The target is D-aminoacyl-tRNA deacylase from Yarrowia lipolytica.

Target sequence: MRAVIQRAKSGSVTVDSKIVSQISHGLVVLIGVGHEDTAEDVEKVANKIIKTKLWPSVDGAQQWKQSVLDVGGEVLCVSQFTLFAKVKKGQKPDFHNAAKGPQAKELYDQVLAKIQAALPEGRTVKDGVFGAMMDVALVNDGPVTIQYDTKNDK

Starting minibinder sequence: SLKEREAIIARKITKAVLKIVLKFLKENPKLKEHYMYIKIGEYVIVVVIKRKGGKYRIVIKIYKKDGSLLGKAVFIVPAKDSQNQ

Predicted complex (target, then binder):
């Protein structure tokens, strides 16, 4: 399972010219589900999203000391099968390692459920519309962009 | 009143979701842990299922659009194989 974790000052998803979800500061996360992914990969991705320390300490003196939970941030997730793109010179992208829609949706939803279970009451994980064409807007904070692949996380 | 309508909605959603969960557990008797994310209208339902000592603990939380909790229910049910009763 692949994720692109982005530290954000703001984020939103628009479908058919209507904002369907938005966050203030926190994380905007693109999630791609592979055809070999299992509940183990769900666990790994959800934990990276929640636990990775991407903010400075409370006093601002030290980098990489606080998680999204520590800073009271929100989480916006977007399904993104194109994270499995293989791009050859002069050829179309190949996506054969991405999971099919029903399988991808089932595992993607389990990631959302694990993130939500880790969030305190009064904060919900936000998402787009699975399988829709979406406009994803964010102000990247830093910038800070992390790539994570559960199959190569050594 | 608004609270009475919310309680009725929470009870209806909880009953529907529990039926889905119980069917799922019957079909997956070796399951130790599972998570479900379900959208019903503007409500988000999160189910946490954990097996302990031959029993499943099922936590169903229903969230409103603003992130506040519409309802929470906890169910303790025996595992299908009943080896630890």

All structures and effects on binding here are computed, not measured.

The first variant carries the binder mutations Tyr35Asp+Met36Trp. On the first strand, Tyr35 lies against the target's helical Ala113, Lys114 and Ala117, while Met36 grazes Ala113. The variant scores far below the start, which remains the working design. No reliable binding mode emerges, perhaps because a charged aspartate covers alanines poorly, though the tryptophan may share the blame.

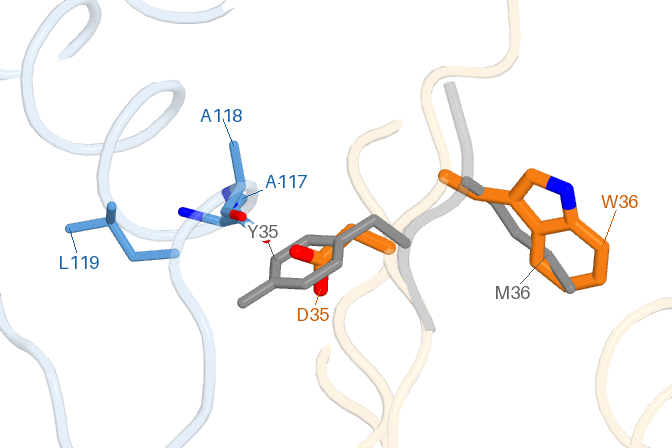
Tyr35Asp+Met36Trp near target Ala117, Ala118 and Leu119, with the old binder overlaid on the new pose (old side chains gray, new orange, target residues blue). Each close-up shows one of several predicted models, with close polar atoms joined by dashes; the discussion ignores those that don't recur across predictions.

Tyr37Lys+Tyr63Asn replaces two rings: Tyr37 contacts target Asp109, Leu112 and Ala113, and third-strand Tyr63 meets target Gln116 and Thr124. The result scores far below the working design and cannot be placed with confidence. At least one ring probably supplies packing that its polar replacement cannot.

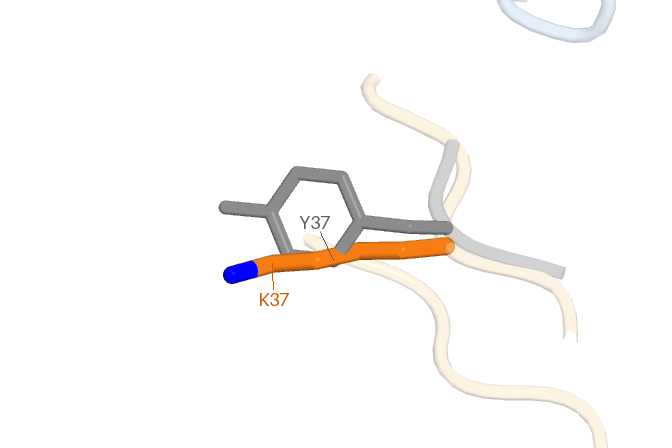
Tyr37Lys, with the old binder overlaid on the new pose.

Tyr35Ser changes only the ring covering target Ala113, Lys114 and Ala117. It scores far below the working design, with no dependable pose. Serine is likely too small and polar to cover this stretch of helix.

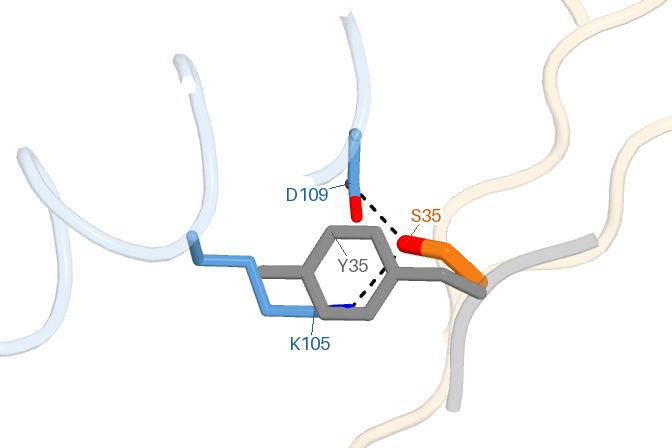
Overlay of Tyr35Ser in the new pose, near target Lys105 and Asp109.

Tyr37Trp+Val46Tyr enlarges both the ring beside target Leu112 and the second-strand valine touching target Ala113 and Gln116. The pair scores below the working design, and its placement is uncertain. Both original residues meet target Ala113, so larger ones may crowd each other.

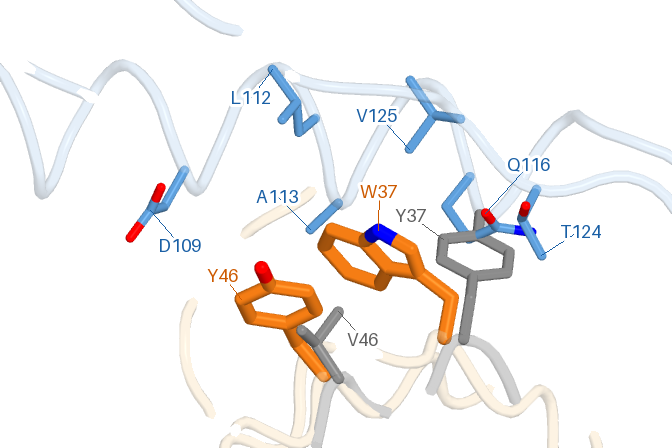
Overlay of Tyr37Trp+Val46Tyr in the new pose, near target Leu112, Ala113 and Gln116.

Val44Arg alters a second-strand residue with no consistent target contact. Scoring above the start, it becomes the working design. The arginine finds no stable partner either, so contacts do not explain the gain, although its charge may complement the site's acidic residues.

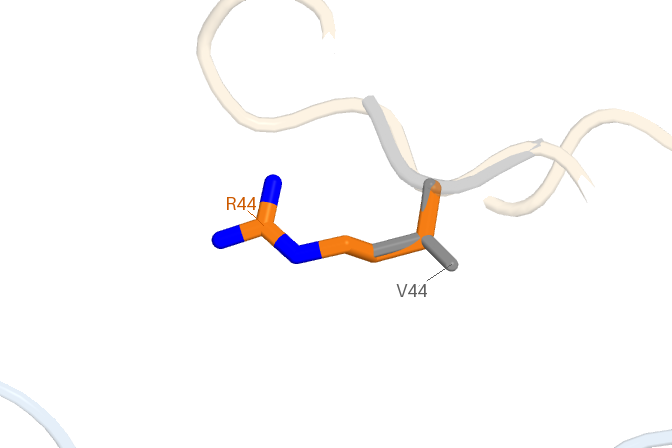
Val44Arg, with no target residue close enough to draw.

In Glu33Lys+Met36Lys, the original glutamate brushes target Lys114 and began near the like-charged target Glu43, while the methionine skims target Ala113. This variant scores above the working design, and both mutations are kept. Lys33 forms a salt bridge with target Glu43, and binder Tyr35 gains a hydrogen bond to that glutamate and packing against target Gln110. Lys36 remains peripheral. Turning repulsion into attraction is the likely benefit, but neither mutation is tested alone.

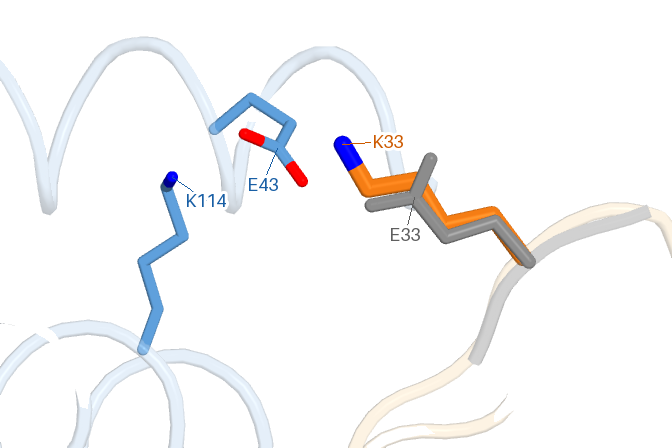
Glu33Lys with target Glu43 and Lys114.

Asn28Asp+Asp66His changes two loop residues: Asn28 has no regular target partner, and Asp66 lightly touches target Gly122. Together they score below the working design. His66 reaches target Ser21 and Lys126, binder Leu69 rearranges its hydrogen bonding to target Glu121, and binder Gly67 loses its backbone bond to target Gly122. That loss may outweigh the new packing.

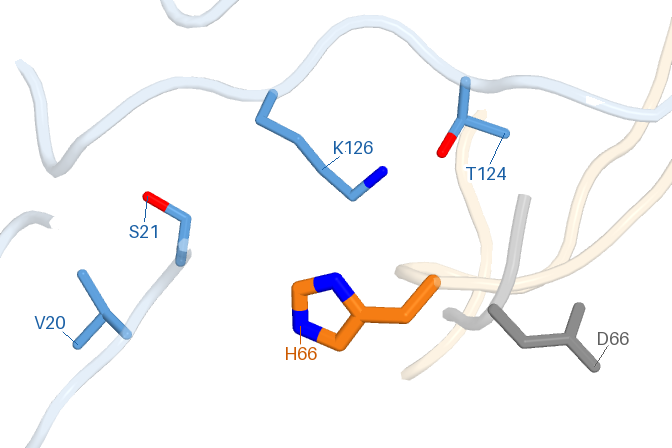
Overlay of Asp66His in the new pose, near target Ser21 and Lys126.

Asp66His alone isolates the change beside target Gly122. It too scores below the working design. His66 rests on target Ser21 and binder Lys61 pairs with target Glu121, but the Gly67 bond again disappears, along with some first-strand packing. The histidine seems to shift the binder out of its preferred seat.

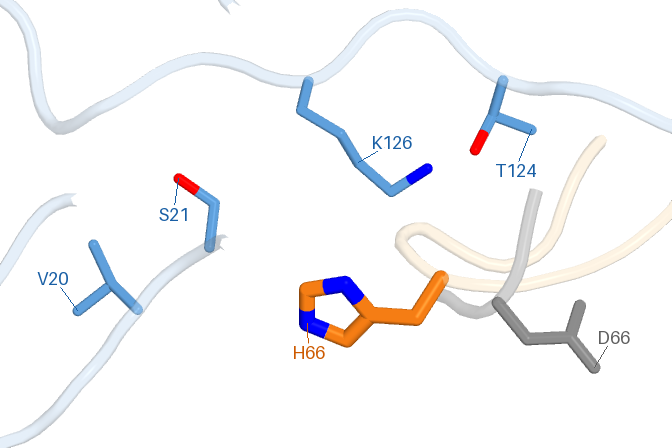
Overlay of Asp66His alone in the new pose, near target Val20 and Ser21.

Next comes Ala7Glu+Tyr37Leu+Lys39Asp. Ala7, in the binder's helix, has no lasting target contact; Tyr37 covers target Asp109, Leu112, Ala113 and Val125; Lys39 makes a salt bridge to target Asp127 and a hydrogen bond to the target's Gly128 backbone. The variant scores above the working design, and all three mutations carry forward. Leu37 keeps the helix contacts but loses Val125. Asp39 disengages, and binder Arg44 takes over the bridge to Asp127. Leucine apparently suffices for packing, while arginine may compensate for the lost lysine.

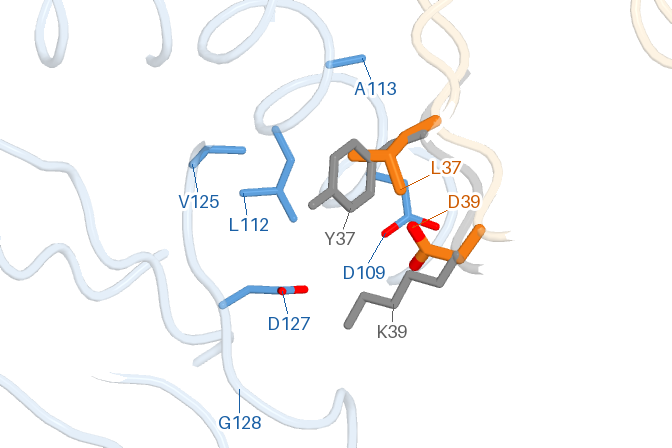
Tyr37Leu+Lys39Asp with target Asp109, Leu112, Ala113 and Asp127.

Tyr35Val removes a residue that now hydrogen-bonds to target Glu43 and Lys114 and leans on target Gln110 and Lys114. The variant scores below the working design. Valine still sits against the helix but makes neither hydrogen bond, suggesting that tyrosine's reach and polar tip add something beyond simple packing.

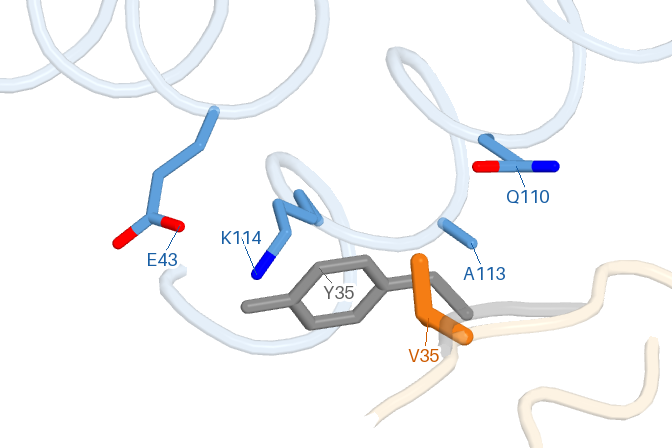
Tyr35Val with target Glu43, Gln110, Ala113 and Lys114.

Tyr63Leu+Ser68His changes the ring against target Gln116 and a loop serine grazing target Glu121 and Gly122. This combination scores below the working design. Leu63 retains Gln116, His68 loses touch, and binder Lys65 and Lys72 gain polar contacts with target Thr124 and Glu121, respectively. The contacts offer no clear reason for the drop.

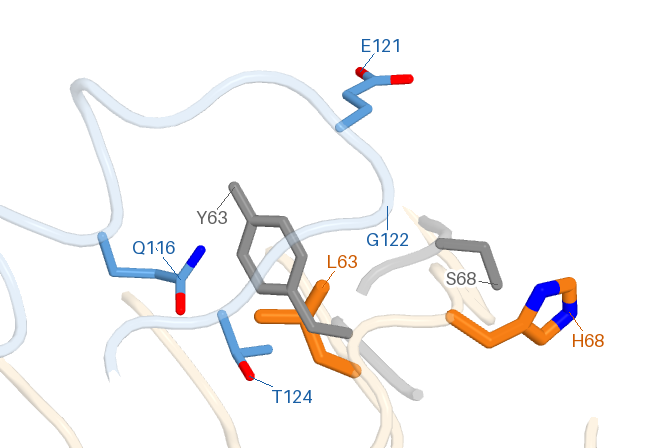
Tyr63Leu+Ser68His with target Gln116, Glu121, Gly122 and Thr124.

Glu7Lys reverses the charge of a helix residue with no target partner. It scores about level with the working design and is not kept. Lysine also stays unengaged, so charge here appears unimportant.

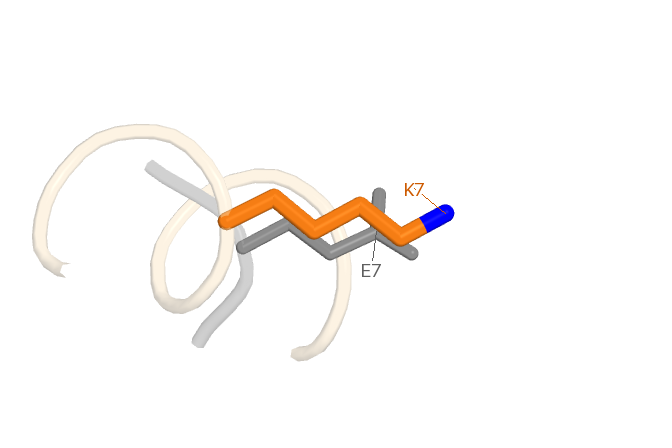
Glu7Lys, with no target residue close enough to draw.

Tyr35Lys+Leu37Val+Arg44Phe alters the tyrosine bonded to target Glu43 and Lys114, the leucine against target Leu112, and the arginine paired with target Asp127. It scores far below the working design. The binder adopts a different pose, with Val37 against target Pro120 and Arg123, Phe44 on target Gly72, and Lys35 making only glancing contact. Changing several anchors together probably undoes the original fit.

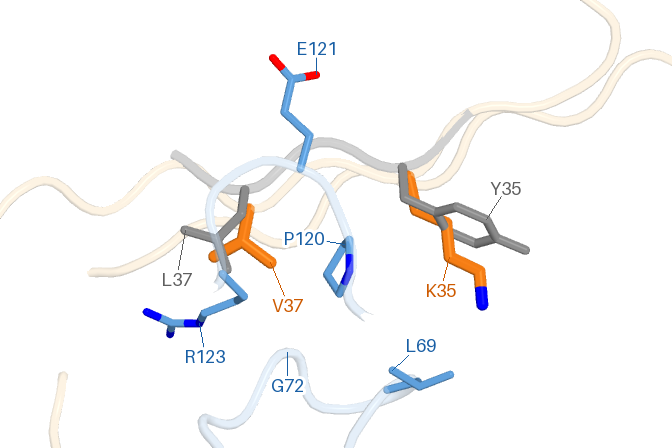
Overlay of Tyr35Lys+Leu37Val in the new pose, near target Pro120, Glu121 and Arg123.

Arg44Ala+Val46Gln+Ser68Asn replaces the partner of target Asp127, the valine on target Ala113 and Gln116, and the serine skimming the target loop. The trio scores far below the working design and yields no trustworthy pose. Losing the salt bridge or putting a polar group in valine's place could each contribute.

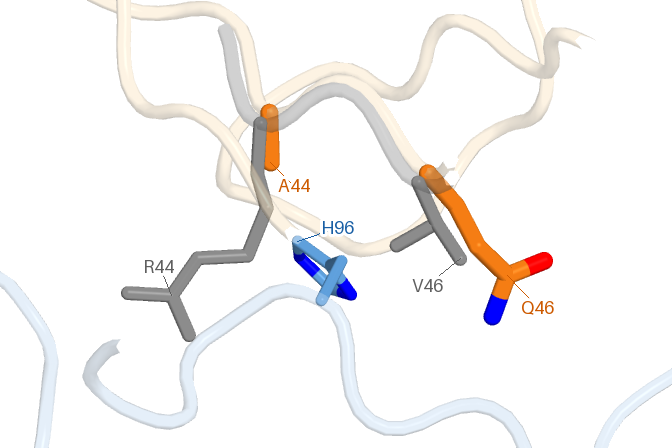
Overlay of Arg44Ala+Val46Gln in the new pose, near target His96.

With His34Leu+Arg44Ile+Leu69Tyr, the affected contacts are histidine packing against target Gln110, the bridge to target Asp127, and leucine's packing and backbone hydrogen bond with target Glu121. The variant scores far below the working design, its binding mode unresolved. Losing Arg44 is a plausible cause now that binder Lys39 is gone, but the other mutations cannot be excluded.

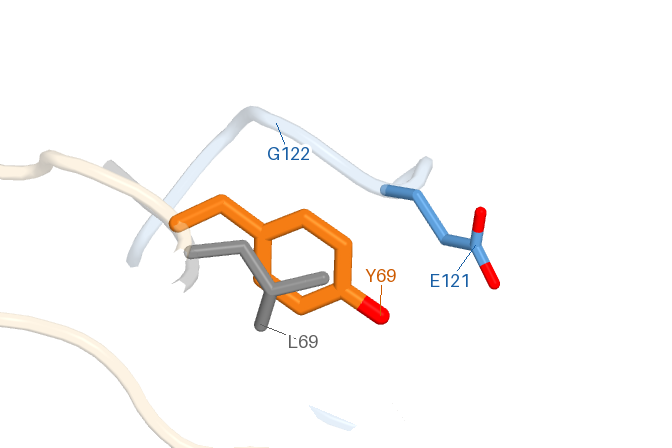
Overlay of Leu69Tyr in the new pose, near target Glu121 and Gly122.

Gly67Asn+Leu69His changes the loop residues bonded to target Gly122 and Glu121, respectively. The pair scores below the working design. Asn67 hydrogen-bonds to target Thr124 and Lys126, and binder Lys36 pairs with target Glu106, but His69 only brushes Glu121. Both original backbone bonds vanish, and the new contacts apparently fail to make up for them.

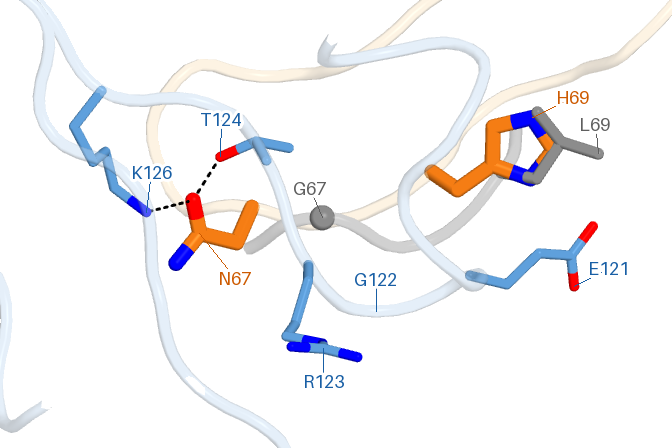
Gly67Asn+Leu69His with target Glu121, Gly122, Thr124 and Lys126.

Glu7Ala restores the starting residue where glutamate has no target contact. It scores about the same as the working design, which keeps Glu7. Alanine is equally unengaged, suggesting that the earlier triple mutation owed its gain to Tyr37Leu, Lys39Asp or both.

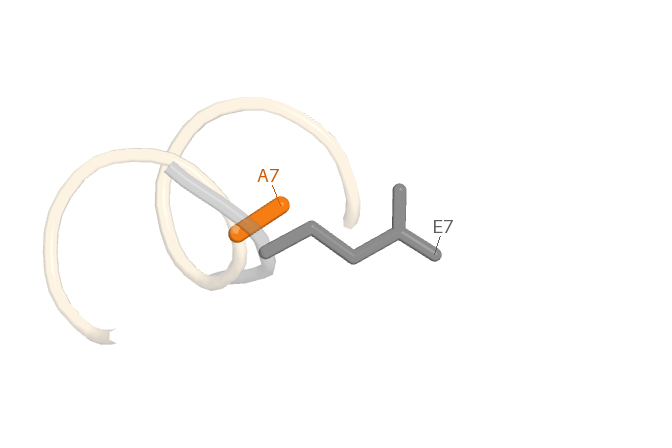
Glu7Ala, with no target residue close enough to draw.

Val46Lys+Gly67Asp puts charges in place of the valine against target Ala113 and Gln116 and the glycine bonded to target Gly122. It scores far below the working design, and no convincing pose is found. Lysine may be costly to bury, and aspartate may disfavor a loop shape that glycine allows.

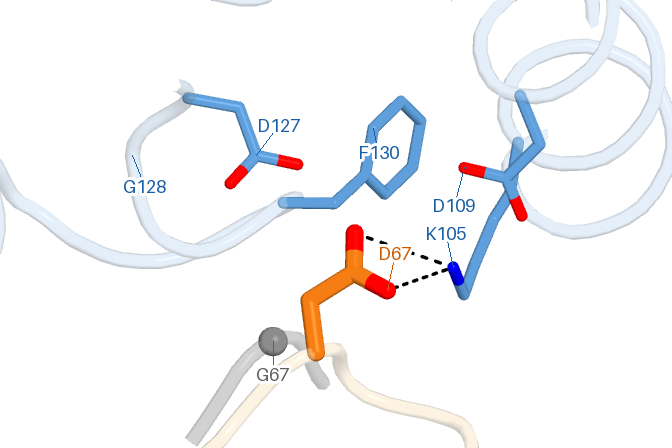
Overlay of Gly67Asp in the new pose, near target Lys105, Asp109 and Asp127.

The best design overall carries Ala7Glu+Glu33Lys+Met36Lys+Tyr37Leu+Lys39Asp+Val44Arg. It scores far above the start, and its interface is predicted with moderate confidence.

Final sequence: SLKEREEIIARKITKAVLKIVLKFLKENPKLKKHYKLIDIGEYRIVVVIKRKGGKYRIVIKIYKKDGSLLGKAVFIVPAKDSQNQ

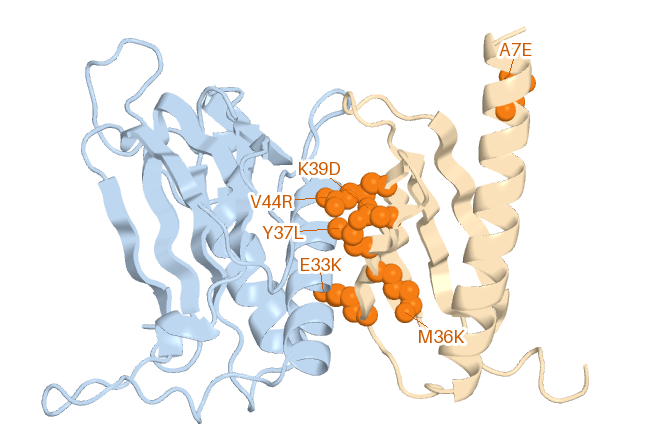
The final complex, with the target pale blue, the binder pale orange and the mutated side chains as orange spheres.

The predictions favor a binder whose strands cover the target helix from Asp109 to Gln116. Tyrosine at binder position 35 has the clearest support, offering both packing and hydrogen bonds. Moderately sized hydrophobic residues suit positions 37 and 46, flanked by His34 and Tyr63. Positive side chains at 33 and 44 complement target Glu43 and Asp127. In the binder loop, the predictions favor keeping Asp66, Gly67 and Leu69, preserving the backbone bonds to target Glu121 and Gly122, whereas helix position 7 tolerates either charge or none.

They disfavor small residues at 35 and histidine at 66. On the less certain evidence of combined mutations, they also disfavor bulky or polar residues at 46, lysine at 37 and removal of Arg44. New contacts at the rim are not predicted to repay the loss of the loop's existing backbone bonds.